A nanobody against ureidoglycolate hydrolase

The starting design is a nanobody that rests its three binding loops and part of its framework on ureidoglycolate hydrolase from Pseudomonadota. All structures and effects described here come from computation, not experiment.

Target: MNPRFAPWPAAADEVAEPARALTVEALTAEAFAPFGRVLGGGYDPTVTGFSHPGSDFWHVHDFDAGTGGQVEVLWVNYRNDSLRLRVLEAHWLTEQAIVPLGGEIVHVVCPGRDDDPRTPDLARLRAFRVGDGQGVCMQPGCWHASFVLAGQTTCLMLTRHSTTADLVEALQGRHDAVESSIVELAALGEGEVALQV

Starting nanobody: QVQLQESGGGLVQAGGSLRLSCTTSGLYFSNARMSWFRQAPGEEREFVGAIYKSTGYTDYADSVKGRFTISRDNAKNTFYLQMNSLKTEDTAVYYCAARAILAIGGDLELVYWGQGTQVTVSS

The two are predicted to dock like this:
Amino acid sequence: MNPRFAPWPAAADEVAEPARALTVEALTAEAFAPFGRVLGGGYDPTVTGFSHPGSDFWHVHDFDAGTGGQVEVLWVNYRNDSLRLRVLEAHWLTEQAIVPLGGEIVHVVCPGRDDDPRTPDLARLRAFRVGDGQGVCMQPGCWHASFVLAGQTTCLMLTRHSTTADLVEALQGRHDAVESSIVELAALGEGEVALQV
Amino acid sequence: QVQLQESGGGLVQAGGSLRLSCTTSGLYFSNARMSWFRQAPGEEREFVGAIYKSTGYTDYADSVKGRFTISRDNAKNTFYLQMNSLKTEDTAVYYCAARAILAIGGDLELVYWGQGTQVTVSS
Repeated sequence: MNPRFAPWPAAADEVAEPARALTVEALTAEAFAPFGRVLGGGYDPTVTGFSHPGSDFWHVHDFDAGTGGQVEVLWVNYRNDSLRLRVLEAHWLTEQAIVPLGGEIVHVVCPGRDDDPRTPDLARLRAFRVGDGQGVCMQPGCWHASFVLAGQTTCLMLTRHSTTADLVEALQGRHDAVESSIVELAALGEGEVALQV
Repeated sequence: QVQLQESGGGLVQAGGSLRLSCTTSGLYFSNARMSWFRQAPGEEREFVGAIYKSTGYTDYADSVKGRFTISRDNAKNTFYLQMNSLKTEDTAVYYCAARAILAIGGDLELVYWGQGTQVTVSS
């Protein structure tokens, strides 16, 4: 439910245009390594797997929902084409995998600060195009947000059942999220970041 | 459901002080931005100030800096607007508002408004 009484008065509440820009990069395993793993790509004959004329299959990653966690398959429709980063989220108990089923997303990530992982380290923000048969798997505590260039991109997501339930309860106003954190950049005194494709 | 209720409005003489309260219920967004707005007769609704629930970072309109202070009491789910050195031009209906930005799927804002409380500053 989105109970709105009146629109937020944009002119009165707006402070400044984005203070900086962030170039969206091509997705590579090397570039993404600080945040987790790249999924998919070409057949890798060096890992457990098999190739024959009808199919290739091979090992990419063992997904970790965390101790006591039940792996959940989730569907996500992303529609945010603003390309203006205002808010980041992190999940503390689970990895989270995101695989576009067609099209692409712009996926923004950063680590937590070394001395306080509960605060995103905005100096290390990076953004990647994710699609073309690939996905990503973020390690627990990776701060992130997702965007599209236009329209809608549907993604398969692997996550932890309790993390989804916890977040949905929080979004419905029943308690604060405990398995996830959400931080608005402005709450840290930072401007929005424009994502440049 | 999220509800915001202002209280503490009234009549006060110029130079005086007044404290407004905004009591919330059902607001469980730790990243929420809690704001005060005001609207004088015949004027547009204007921003007064805000506080971020999670960090305590504050922001104020230039017209009230140094005179108004926003604070909160998490145990009571209440925000306060302390108004000092009041001027006749501070006369308005004062509204509290809450905004939460959802990271899930991007830039969705959830915005909630109170009903308003009248402040009248007489000379």

Residues are numbered sequentially along each chain, not by an antibody scheme. The nanobody's Phe37, Trp113 and CDR3 base gather around target Trp8. CDR1 meets the target near Leu171 and His175, CDR2 lies along Glu184 to Gly189, and CDR3 reaches Arg86, Val87 and Glu89. Each mutant is made from, and compared with, the best design so far; changes always refer to the nanobody.

Asn31Leu replaces a CDR1 residue that packs against target Ile182. Predicted binding is reduced. No reliable pose emerges, so it is unclear why a hydrophobic side chain fails to help beside an isoleucine.

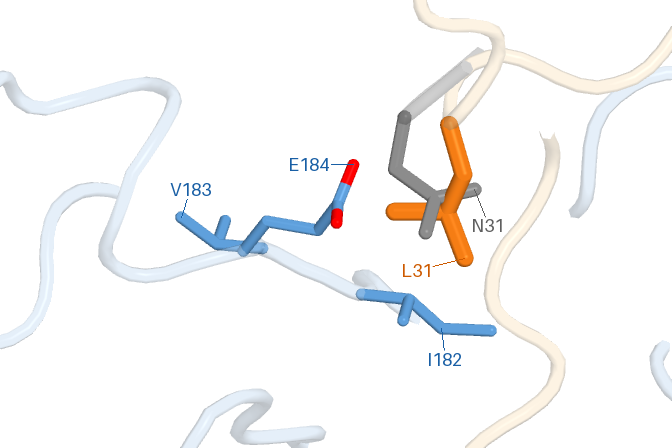
Asn31Leu near target Ile182, Val183 and Glu184, with the old side chain gray, the new one orange and target residues blue. Throughout, dashed lines are the polar contacts of just the one model drawn; the description keeps to bonds found in a majority of the models.

Ile101Pro/Val111Leu alters two CDR3 residues, the first touching target Val87 and Glu184, the second Trp8. The pair is predicted to be severely damaging. The pose is uncertain; proline may distort the loop, but either change could be responsible.

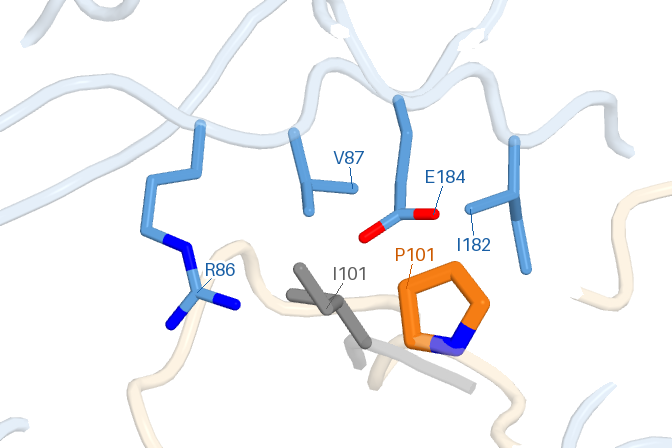
Ile101Pro with target Arg86, Val87, Ile182 and Glu184.

Ile101Asn/Ala103Val varies the same isoleucine along with an alanine lying against target Glu89. This mutant is predicted to bind more weakly, again without a dependable pose. Both Ile101 replacements give up a branched hydrocarbon, a possible common cause, though neither is tested alone.

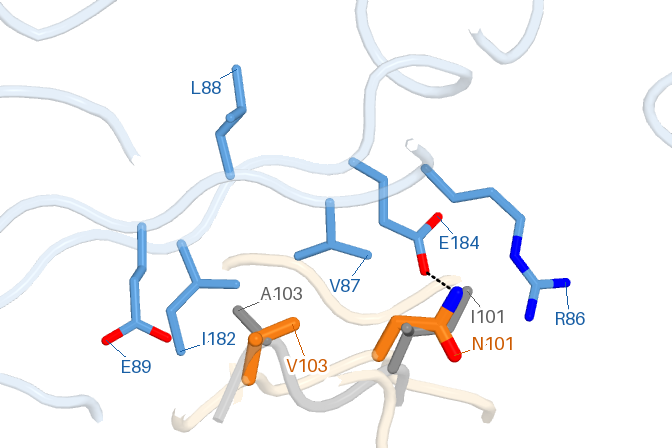
Ile101Asn/Ala103Val with target Val87, Glu89 and Glu184.

In CDR2, Thr55Arg/Tyr57Phe exchanges a threonine hydrogen-bonded to the backbone of target Ala187 and a tyrosine resting on Gly189. Predicted binding is essentially unchanged. Arg55 bonds instead to target Thr119 and the Arg118 backbone, while Phe57 stays on Gly189, so the new contacts may simply offset the old.

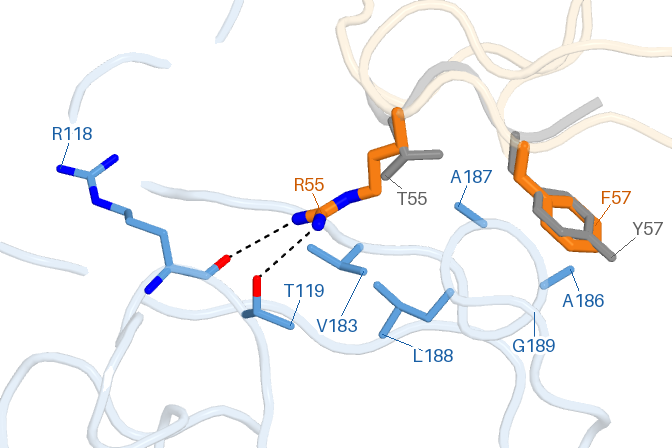
Thr55Arg/Tyr57Phe with target Arg118, Thr119, Ala187 and Gly189.

Arg33Lys shortens a CDR1 side chain that forms a salt bridge with target Asp13. The change is predicted to be advantageous and is kept. Lysine pairs with Glu14 instead, perhaps fitting this acidic loop better, although trading one bridge for another does not itself explain the gain.

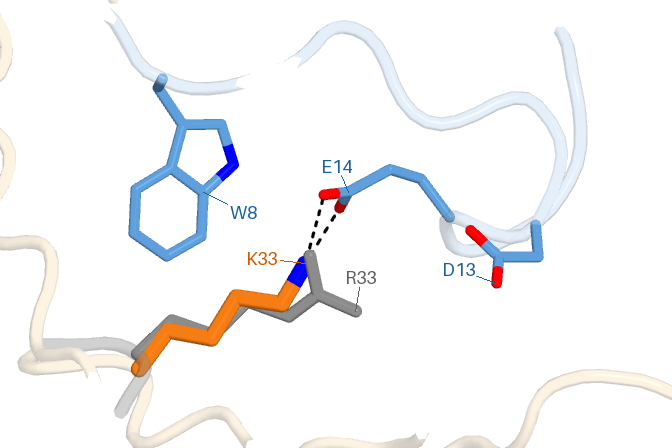
Arg33Lys with target Trp8, Asp13 and Glu14.

Tyr57Arg/Ala103Gly replaces the tyrosine, now on target Ala187 and Gly189, and the alanine, now without a steady contact. Predicted binding improves, and both changes are carried forward. Arg57 remains on Gly189 and adds a salt bridge to Glu17, while Gly103 only grazes Val87. The charge pair is a plausible cause, but glycine may also let CDR3 settle.

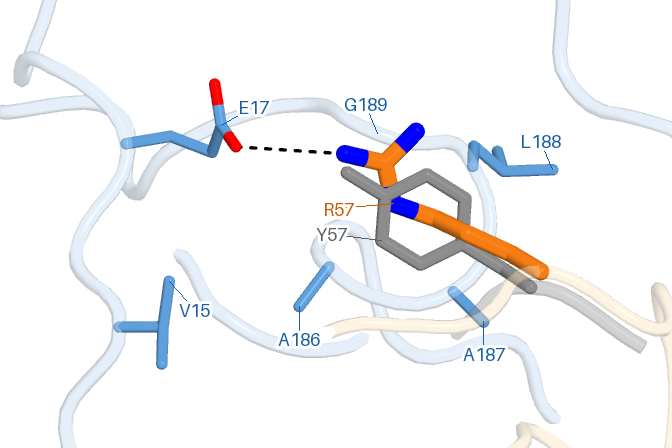
Tyr57Arg with target Val15, Glu17 and Gly189.

Tyr112Lys changes a CDR3 residue with no lasting target contact. It is predicted to be tolerated but offers no advantage, and is not retained. Lysine makes no steady contact either, suggesting that this position contributes little.

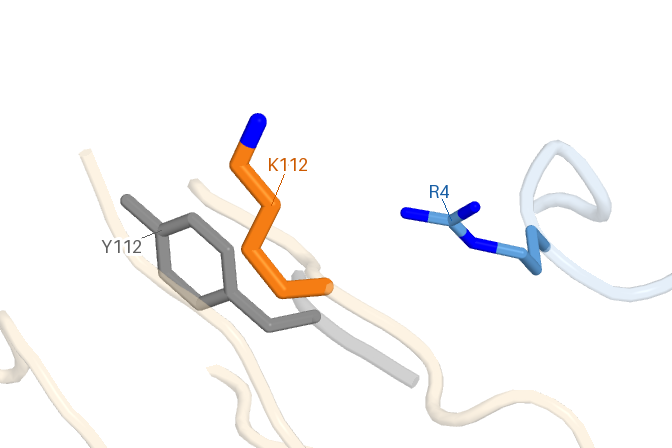
Tyr112Lys with target Arg4.

Arg99Lys/Gly105Glu involves two CDR3 positions. The arginine packs on target Trp8 and bridges to Asp13 and Glu184, despite the like charge of nearby Arg86; the glycine brushes the surface around Asn80 and Arg86. The result is a predicted loss. Lys99 still touches Trp8 but forms neither bridge, and Glu105 lies against Tyr78 and Asn80. The shorter lysine may miss the acids, though the glutamate could share the blame.

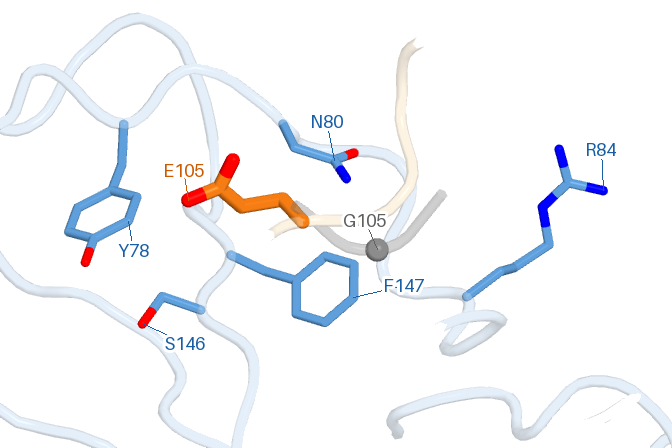
Gly105Glu with target Tyr78, Asn80 and Arg84.

Ile104Gln replaces a CDR3 residue now packed against target Tyr78. The mutant is predicted to bind more tightly and becomes the best design so far. Glutamine keeps that packing and hydrogen-bonds to the Ser146 backbone, while its own backbone bonds to Asn80. Nanobody Gly105 also gains a main-chain bond with target Arg86. The amide probably anchors the loop in a way that a hydrocarbon cannot.

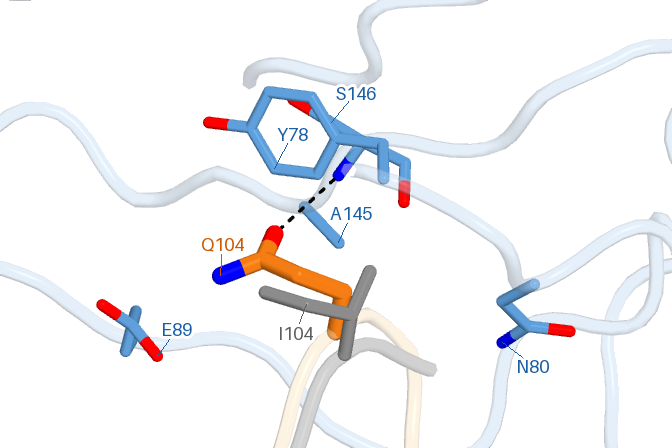
Ile104Gln with target Tyr78, Asn80 and Ser146.

Asn31Ser/Gly106Leu shrinks the asparagine on target Ile182 and enlarges a CDR3 glycine that skims Arg86 and Val87. The combination is predicted to be damaging. Ser31 has no steady contact, Leu106 leans on Arg86, and Gln104 leaves target Tyr78 and Asn80 for other partners. Lost packing or a displaced loop could account for this.

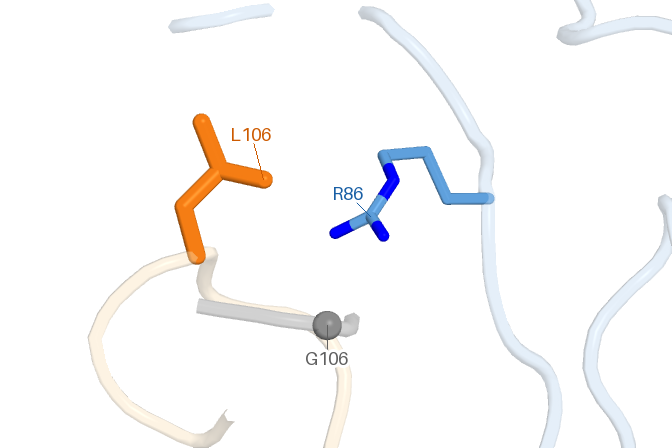
Gly106Leu with target Arg86, the old nanobody overlaid on the new pose.

Tyr28Thr/Tyr52Leu removes two aromatic rings, one in CDR1 against target Arg174 and His175, the other in CDR2 against Ala186 and Ala187. A large predicted loss follows. Thr28 bonds to the His175 backbone, but Leu52 scarcely reaches Ala187, and nanobody Thr55 loses its hold there too. The broad rings probably cover surface that smaller residues cannot; their separate shares are unknown.

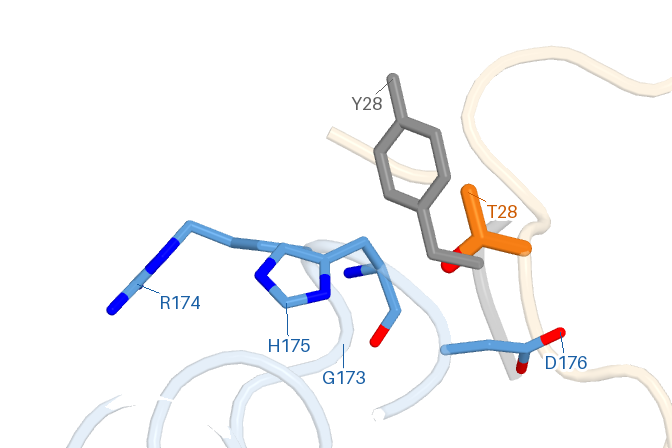
Tyr28Thr with target Gly173, Arg174, His175 and Asp176.

Gly103Lys puts a long cation where glycine lightly touches target Val87 and Glu89. Predicted binding is reduced. Lysine forms a salt bridge with Glu89 and packs on Leu171, yet Gln104 again loses target Tyr78 and Asn80. The added bulk seems to disturb more than the bridge repays.

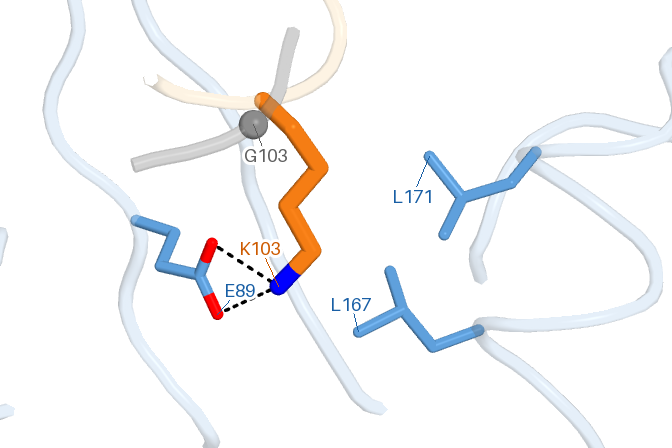
Gly103Lys with target Glu89, Leu167 and Leu171.

Phe29Tyr/Leu102Phe alters a CDR1 ring in marginal contact with target Ala170, Leu171 and Asp176, and a CDR3 leucine on Leu171 and Ile182. This is a predicted gain, and both changes stay. Tyr29 hydrogen-bonds to the backbone of Ala170 and Gly173, Phe102 covers the same hydrophobic pair as leucine did, and nanobody Glu109 regains a salt bridge with target Arg86. The hydroxyl, well suited to exposed carbonyls at a helix end, and the larger ring may both help.

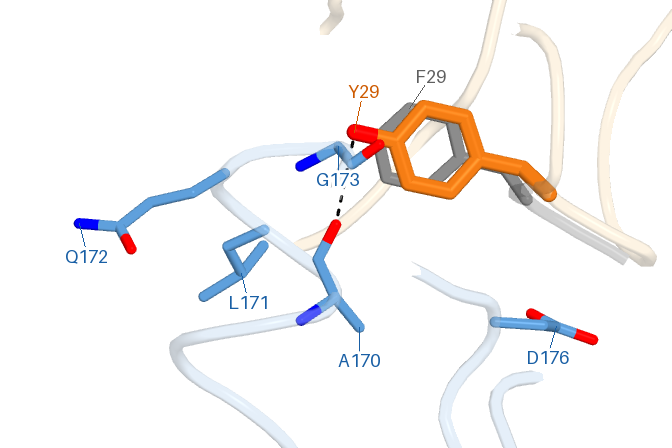
Phe29Tyr with target Ala170, Leu171 and Gly173.

Arg99Gln neutralizes the residue that packs on target Trp8 and pairs with Glu184 near Arg86. The mutant is predicted to bind more weakly. Glutamine keeps the Trp8 contact but, like lysine earlier, lacks the bridge. Reaching Glu184 apparently outweighs any repulsion from Arg86.

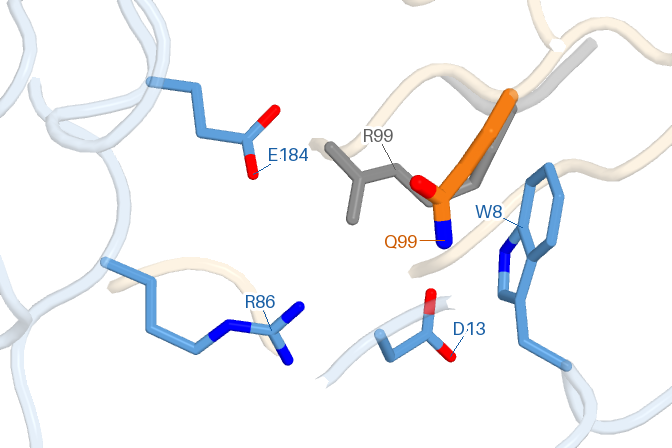
Arg99Gln with target Trp8, Asp13, Arg86 and Glu184.

Ser30Asn/Gln104Leu changes a CDR1 serine hydrogen-bonded to target Asp176 and the glutamine engaged with Tyr78, Asn80 and Ser146. Predicted binding falls. Asn30 preserves the bonds to Asp176, whereas Leu104 turns to Leu171 and Gly105 loses its bond with target Arg86. Together with the earlier isoleucine comparison, this points to the missing amide at position 104.

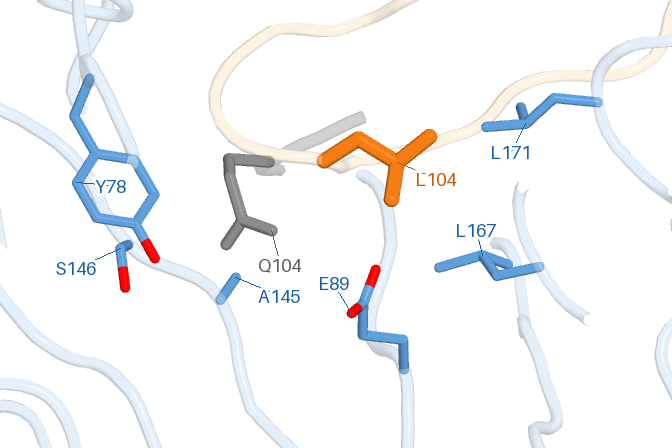
Gln104Leu with target Tyr78, Ser146 and Leu171.

Thr55Ile/Val111Met replaces the threonine bonded to target Ala187 and the valine against Trp8. The changes are predicted to be damaging. Both new residues pack on the same partners, but isoleucine, unlike the earlier arginine, offers no substitute hydrogen bond. Nanobody Phe37 and Trp113 also lose target Pro9, possibly because methionine crowds the pocket.

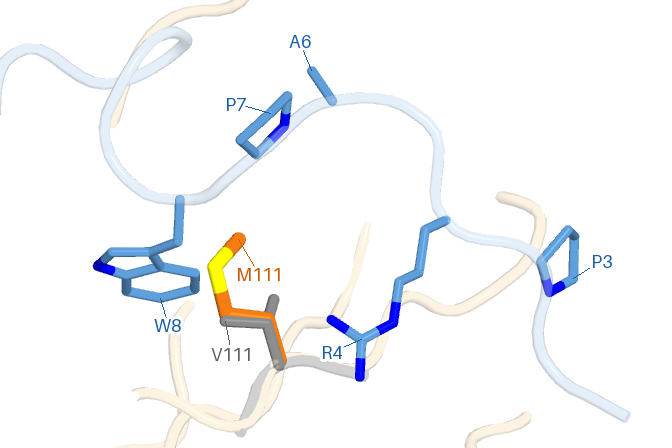
Val111Met with target Ala6, Pro7 and Trp8.

The best design overall carries Phe29Tyr/Arg33Lys/Tyr57Arg/Leu102Phe/Ala103Gly/Ile104Gln. Its interface is confidently modelled, and it is predicted to bind much more tightly than the start.

Final nanobody: QVQLQESGGGLVQAGGSLRLSCTTSGLYYSNAKMSWFRQAPGEEREFVGAIYKSTGRTDYADSVKGRFTISRDNAKNTFYLQMNSLKTEDTAVYYCAARAIFGQGGDLELVYWGQGTQVTVSS

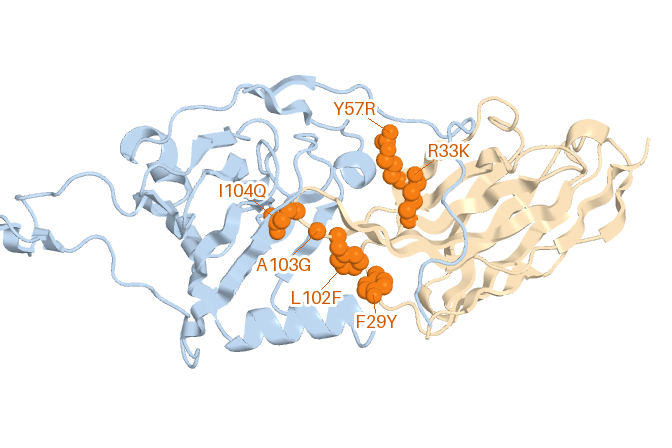
The final complex, with the target pale blue, the nanobody pale orange and side chains that differ from the start as orange spheres.

Against this target, the predictions favor a binder that cradles Trp8 with Phe37, Arg99, Val111 and Trp113. The target's acids suit cations of the appropriate reach: Lys33 for Glu14, Arg57 for Glu17 and Arg99 for Glu184. Its backbone offers hydrogen bonds to Tyr29, Thr55 and especially Gln104. The binder's Tyr28, Tyr52, Ile101 and Phe102 supply aromatic or hydrophobic packing, although the evidence for each comes from paired changes. The predictions argue against replacing the binder's Asn31 or Arg99 with the residues tried, putting a hydrocarbon at 104, or adding bulk at 103 and perhaps 105 and 106, where even a new contact can come at the cost of existing ones.